# Side-chain preferences of a nanobody against a DUF3303 domain

A site that mixes aromatic and aliphatic side chains with charged groups and exposed backbone poses a problem of balance: a binder must cover the nonpolar surface without stranding polar groups away from water or a partner. Here such a site spans helices and loops of a DUF3303 domain-containing protein from the Terrabacteria group.

Target sequence: MARFMIHWCAPDPTNEKYTQAIVDYIKGGKPMDEYAGFKVLARQIHPHLGGGVLLVEADNLAAVQKHTYPWTKGLGVTATITPGLSDEEYVELEESMSS

Starting nanobody: EVQLVESGGGLVQPGGSLRLSCAASGFSFIMYTMSWVRQAPGKGLEWIGRITPTDILNYNPSLKSLVTISRDNSKNTLYLQMNSLRAEDTATYYCARTPDPDEDIPPDDYEAMDYWGQGTTVTVSS

A model of the two together, with the target as the first chain:
Amino acid sequence: MARFMIHWCAPDPTNEKYTQAIVDYIKGGKPMDEYAGFKVLARQIHPHLGGGVLLVEADNLAAVQKHTYPWTKGLGVTATITPGLSDEEYVELEESMSS
Amino acid sequence: EVQLVESGGGLVQPGGSLRLSCAASGFSFIMYTMSWVRQAPGKGLEWIGRITPTDILNYNPSLKSLVTISRDNSKNTLYLQMNSLRAEDTATYYCARTPDPDEDIPPDDYEAMDYWGQGTTVTVSS
Repeated sequence: MARFMIHWCAPDPTNEKYTQAIVDYIKGGKPMDEYAGFKVLARQIHPHLGGGVLLVEADNLAAVQKHTYPWTKGLGVTATITPGLSDEEYVELEESMSS
Repeated sequence: EVQLVESGGGLVQPGGSLRLSCAASGFSFIMYTMSWVRQAPGKGLEWIGRITPTDILNYNPSLKSLVTISRDNSKNTLYLQMNSLRAEDTATYYCARTPDPDEDIPPDDYEAMDYWGQGTTVTVSS
């Protein structure tokens, strides 16, 4: 599985519907935080910025999009998805290139 | 508190149309599979259709030409549009939710539906 950082932002952070949706999601047991080919590793919410960040593992970008789809299409949340490496993946990459 | 409240039922003539509503509260409406199920008097449950978190629609093939499911995420409301109603469509109509993040639960698995509304009654009669 690969790693991705999801940076998300509500289109209007003063609208209570976004706050309520996030609260309901978390209190409801985070129903889309884990499924075949996807897992949230960490979440940090930034209410002062109207958004937050997720660190996830996923098989590919399509698996990440399945998580973000209800938020983006359903509520108009914006999401920027940045691929990245774990510490171990980075070490393996650099060592393979210097041998 | 999770709540599902159906409305819009009533008496309608054969050939008529009706739109049922299901108002959802207390949970992340857009993150669950939402289903319509009906029960005719003295009969078992009959699955009508569902909409998944990724907007995939599935309909019971015997009803597909007569029904349309939609939702309004701004109102946390699920809809069932029924057309060309017949006496055999007389039933109590329920909405239900299913936690199915893998989207692999069969649409007629009623035991996987963890919350149900109280139902709204539709009577098709002359």

Every verdict on binding derives from a computed assessment of a modelled interface, so neither structures nor outcomes are measured. Numbering is sequential along each chain and follows no antibody scheme. Each trial mutates the baseline, the best nanobody so far.

## The CDR1 edge

Trial 1 makes S28N/Y32E. Binder S28 rests on target Y25 and hydrogen-bonds to its backbone, while binder Y32 lies against target P31. The pair scores far below the baseline. No reliable complex emerges, so contacts cannot explain the result, although trading a ring for a carboxylate beside proline plausibly costs nonpolar packing.

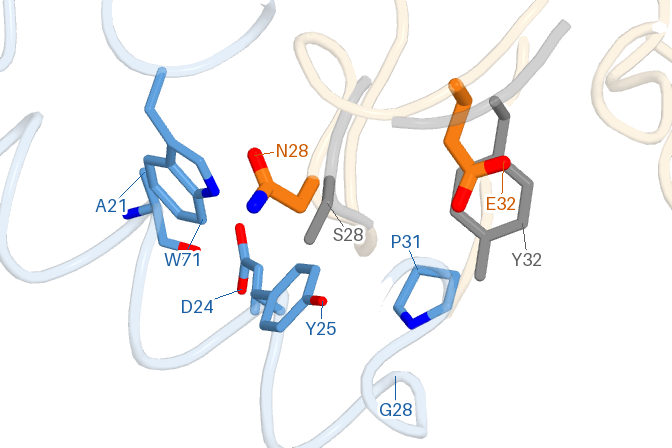
S28N/Y32E laid onto the earlier pose near target Y25 and P31, with old side chains gray, new ones orange and target residues blue. The close-ups each come from a single predicted structure, whose polar contacts are dashed; the discussion ignores those that don't recur across predictions.

## CDR3 and CDR2 around target K66

Trial 2 introduces D102N/E103D in CDR3. Binder D102 contacts target Y35 and hydrogen-bonds to the A36 backbone, and binder E103 leans on target K66. The predicted effect is positive, and the variant becomes the baseline. N102 keeps the aspartate's contacts, D103 forms a salt bridge with K66, and binder T54 now touches that lysine too. The shorter acid may position its charge better, but neither mutation is tested alone.

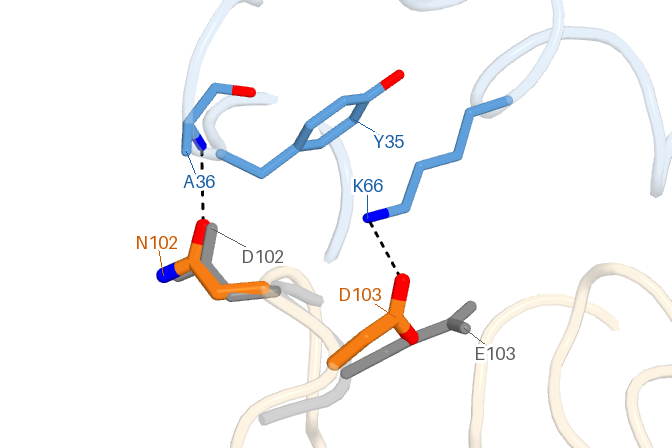
D102N/E103D with target Y35, A36 and K66.

In trial 3, N102W/D103W replaces both the amide bonded to target A36 and the acid paired with target K66. The combination is predicted to be severely damaging. The model finds no dependable placement for the binder, perhaps because adjacent indoles are too bulky for this turn.

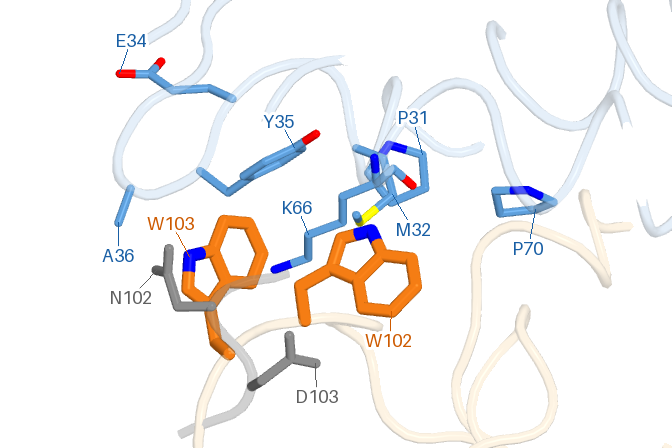
N102W/D103W laid onto the earlier pose near target Y35, A36 and K66.

Trial 4, T54D/N102D, alters the CDR2 threonine lying against target K66 and Y69 and restores aspartate beside target Y35 and A36. It scores far below the baseline. The binding geometry is left uncertain. Since the starting design accommodates D102, suspicion falls on D54, which adds charge at a packing position next to binder D55.

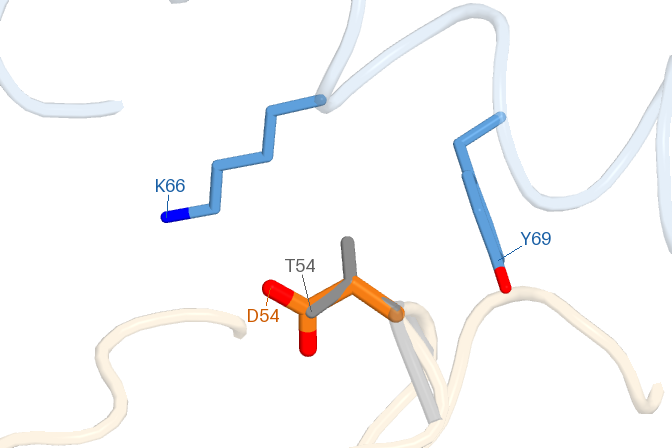
T54D laid onto the earlier pose beside target K66 and Y69.

With T54I/D103W, trial 5 changes the same threonine together with the aspartate that bridges to target K66. The predicted effect is strongly negative. No credible pose is obtained; surrounding the lysine with larger nonpolar groups may be unfavorable, but the mutations cannot be separated.

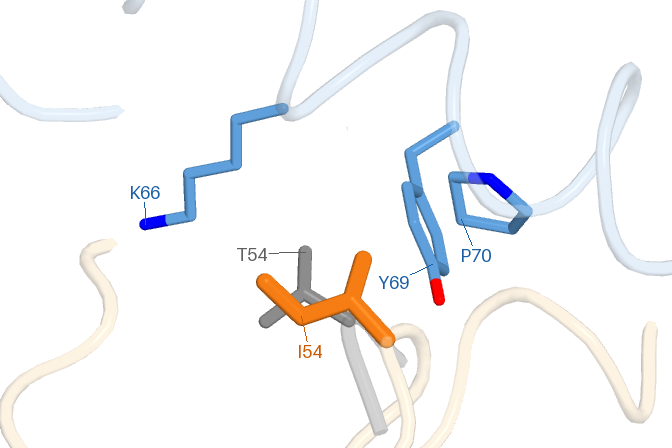
T54I laid onto the earlier pose near target K66, Y69 and P70.

## The nonpolar patch and its borders

Trial 6 combines M31F/N102D. In CDR1, M31 sits among target Y25, M32, P70 and W71, while N102 meets target Y35 and the A36 backbone. The pair is predicted to be advantageous and is carried forward, leaving a baseline that differs from the start by M31F/E103D. Both new residues keep their predecessors' partners. Binder I30 exchanges target W71 for G74 and binder P53 gains target M32, while binder S28 and N73 lose their packing on Y25 and G74, respectively. A rigid phenyl ring probably fills this aromatic and proline-lined patch better than flexible methionine, though its contribution is not isolated.

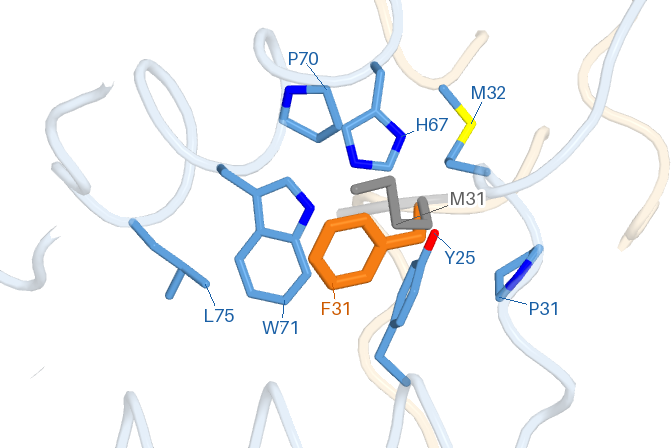
M31F among target Y25, M32, P70 and W71.

Trial 7 tests P53I/M113L. P53 in CDR2 touches target M32, whereas M113 in CDR3 has no persistent partner. The variant scores below the baseline. I53 still reaches M32 and L113 remains uninvolved. Binder T54 loses target K66, although binder S28 gains hydrogen bonds to the target backbone at A21 and Y25, and N73 regains target G74. Proline may help hold CDR2 in shape, but an internal effect of L113 is also possible.

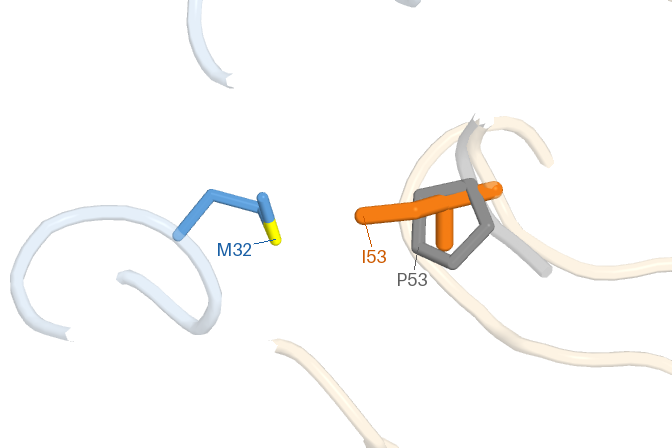
P53I beside target M32.

Trial 8 applies I30D/D102Y. Binder I30 covers target P70, G74 and L75, and D102 engages target Y35 and the A36 backbone. This variant is predicted to be very damaging. D30 only grazes P70, and Y102 lies against target M32, Y35 and K66 without the A36 bond. Binder D55 also stops packing on target Y69, and the backbone of binder P101 loses its bond to K66. Lost nonpolar cover and lost hydrogen bonds may both contribute.

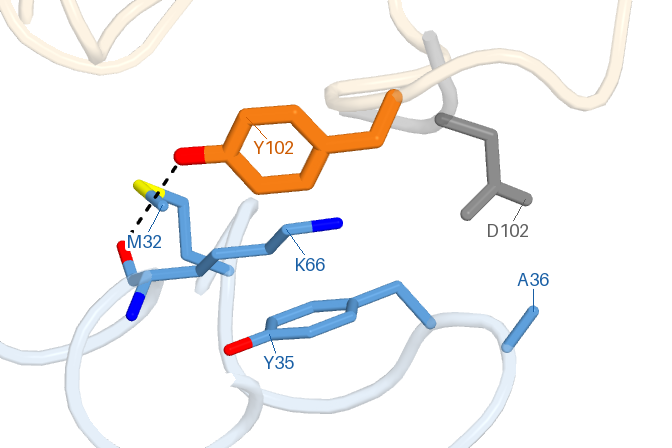
D102Y with target M32, Y35, A36 and K66.

The single mutation F31I in trial 9 replaces the ring lodged against target Y25, M32, P70 and W71. Its predicted effect is large and negative. No trustworthy pose remains. Because both methionine and phenylalanine support a modelled complex, hydrophobicity alone seems insufficient: β-branched isoleucine probably lacks the necessary reach or shape.

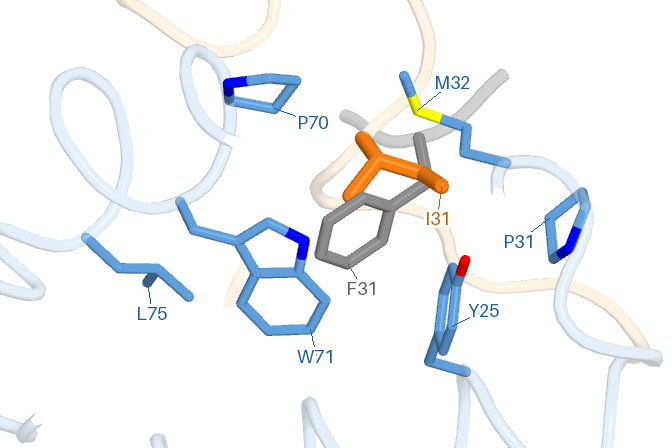
F31I with target Y25, M32, P70 and W71.

Trial 10 makes Y32V/T54I, where the tyrosine contacts target P31 and the threonine contacts target K66 and Y69. The result scores far below the baseline. Both replacements retain those partners, so the contacts offer no explanation. Valine may cover P31 less fully, or isoleucine may be too large at position 54.

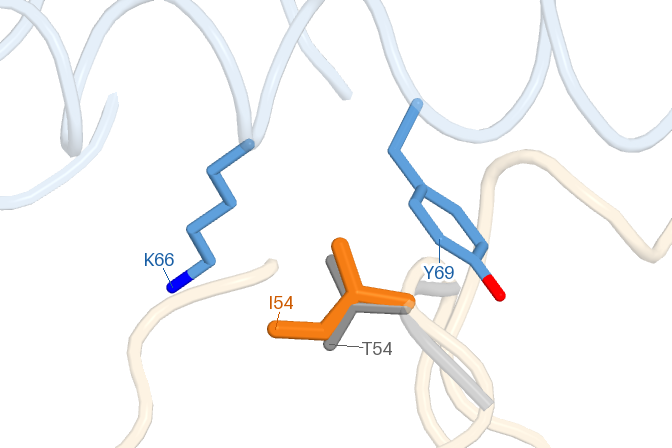
T54I beside target K66 and Y69.

In trial 11, D55M/D102K exchanges two binder acids. D55 rests against and hydrogen-bonds to target Y69, and D102 sits by target Y35, bonded to the A36 backbone. A strongly negative effect is predicted. The complex cannot be modelled with confidence. Removing hydrogen-bond acceptors and adding positive charge near target K66 are both plausible causes.

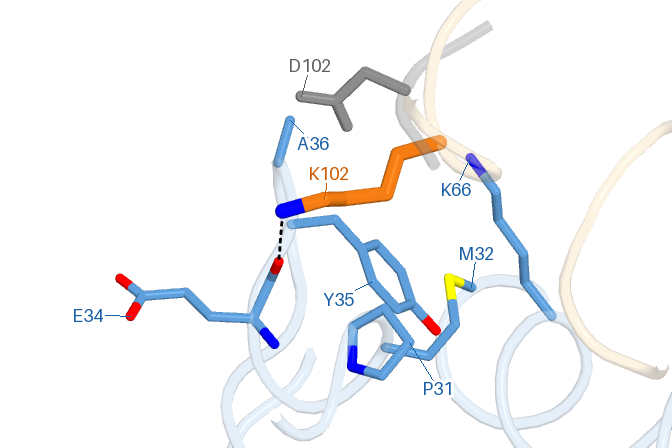
D102K near target E34, Y35, A36 and K66.

## CDR1 beside the contact surface

Trial 12 introduces F29L at a binder position that makes no lasting contact with the target. It scores above the baseline and is retained. L29 has no steady partner either, so direct contacts do not account for the gain. The smaller side chain may let CDR1 settle in a way that better presents I30 and F31.

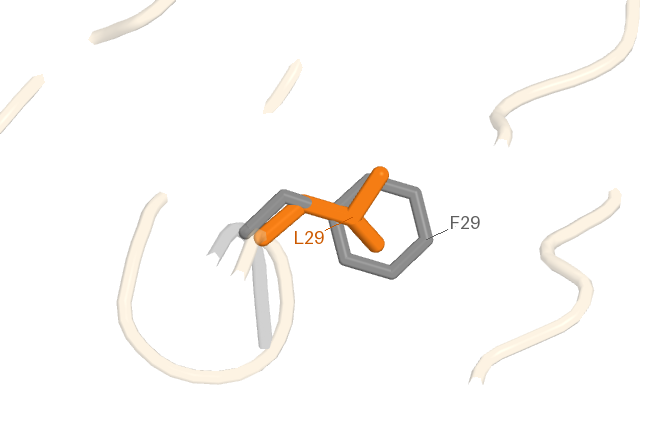
F29L, with no target residue close enough to be drawn.

## The CDR2 flank and neighboring loops

Trial 13 places a ring, through T54F, where threonine meets target K66 and Y69. The mutation is predicted to be damaging. F54 contacts target M32 and K66 but leaves Y69. Binder Y32 gains a hydrogen bond to the backbone of target G28, while the P101 backbone loses its bond to K66. The ring probably disturbs the arrangement around the lysine.

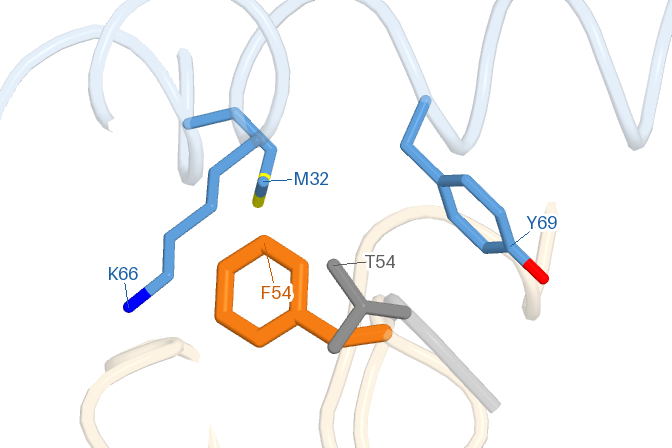
T54F with target M32, K66 and Y69.

Trial 14, P53L/D102R, changes the proline on target M32 and the aspartate at target Y35 and A36. It scores far below the baseline. L53 keeps M32, but R102 gives up the aspartate's contacts and only brushes target K66, which binder T54 no longer touches. A long cation appears ill-suited to replace a short acceptor, and the lost T54 contact echoes the earlier proline replacement.

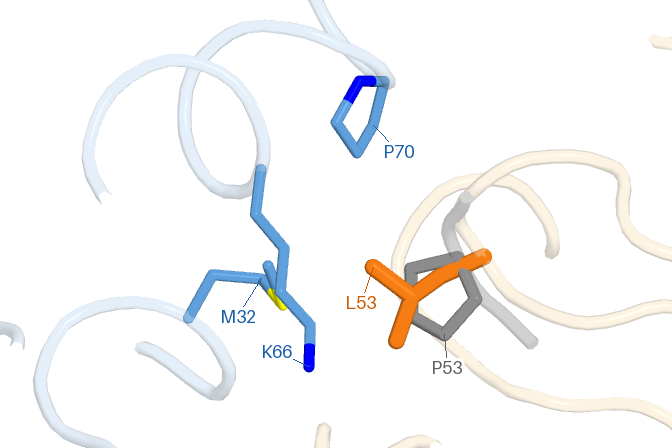
P53L near target M32, K66 and P70.

Trial 15 pairs G26K/T54Y. G26 in CDR1 makes only glancing contact with target D24, and T54 lies on target K66 and Y69. The predicted effect is negative. K26 remains marginal to D24, forming no salt bridge. Y54 behaves like F54, trading Y69 for target M32 as the P101 bond to K66 disappears, which again suggests that a ring is too bulky here.

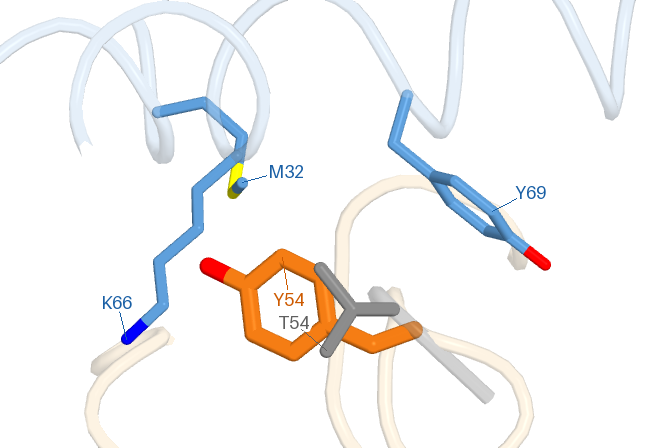
T54Y with target M32, K66 and Y69.

## The helical face from target K66 to L75

Trial 16 makes I30L/D103Y, altering the isoleucine on target P70, G74 and L75 and the aspartate paired with target K66. The pair is predicted to be tolerated, with no clear change, and is not adopted. L30 keeps G74 and L75 but loses P70, and Y103 has no stable contact. Binder framework residue N73 now touches G74 and hydrogen-bonds to its backbone. Either the salt bridge is dispensable or these gains offset its loss.

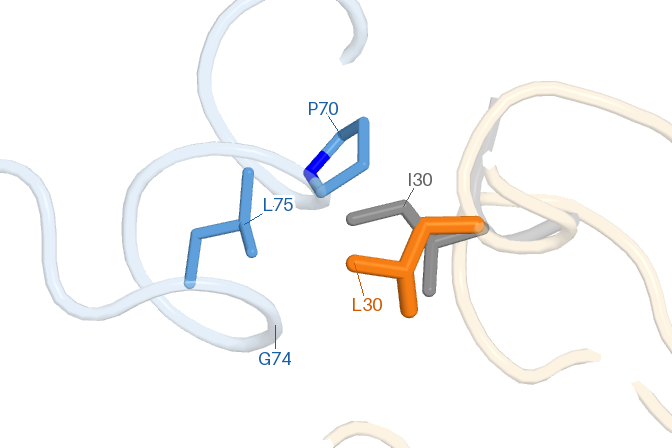
I30L against target P70, G74 and L75.

In trial 17, T54V swaps a hydroxyl for a methyl on the side chain facing target K66 and Y69. It scores about level with the baseline, which stays in place. V54 keeps the same partners, suggesting that compact shape matters more here than the hydroxyl.

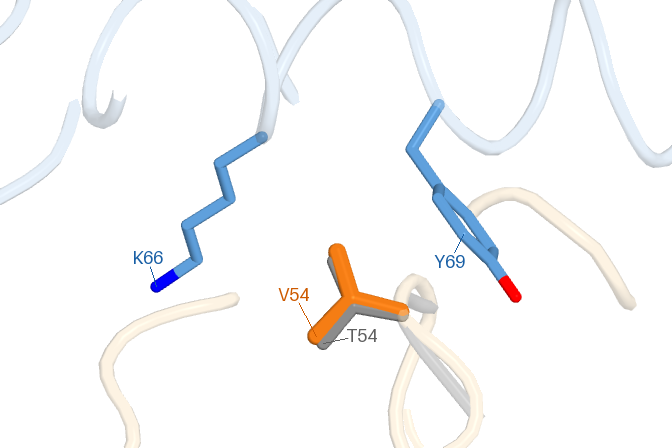
T54V beside target K66 and Y69.

## The whole interface

The best design is that of trial 12, carrying F29L/M31F/E103D. It scores far above the start, and its predicted interface is moderately confident.

Final nanobody: EVQLVESGGGLVQPGGSLRLSCAASGFSLIFYTMSWVRQAPGKGLEWIGRITPTDILNYNPSLKSLVTISRDNSKNTLYLQMNSLRAEDTATYYCARTPDPDDDIPPDDYEAMDYWGQGTTVTVSS

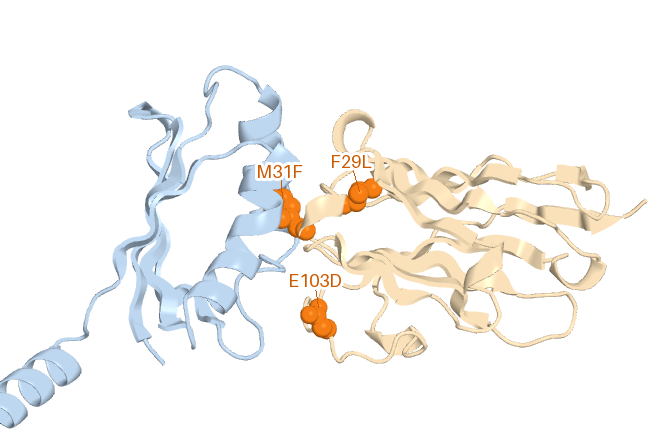
The final complex, with the target pale blue, the binder pale orange and side chains that differ from the start as orange spheres.

The predictions favor a nonpolar CDR1 center: phenylalanine at binder position 31 against target Y25, M32, P70 and W71, an aliphatic residue at 30 over G74 and L75, and leucine at the noncontacting position 29. The best design also keeps binder Y32 on target P31 and binder P53 on target M32, though neither is varied alone. Position 54 is best kept compact, as threonine or valine.

Around this center, the predictions favor short polar residues. Binder D55 hydrogen-bonds to target Y69 and, in the final model, pairs with target K73. Aspartate or asparagine at 102 bonds to the target's A36 backbone, while the binder's P101 backbone and D103 engage target K66, although that salt bridge appears replaceable.

The predictions most directly disfavor isoleucine at 31 and an aromatic ring at 54. On the weaker evidence of paired mutations, they also argue against acids at 30, 32 or 54, bulky or cationic residues at 102, tryptophan at 103, and loss of the proline at 53.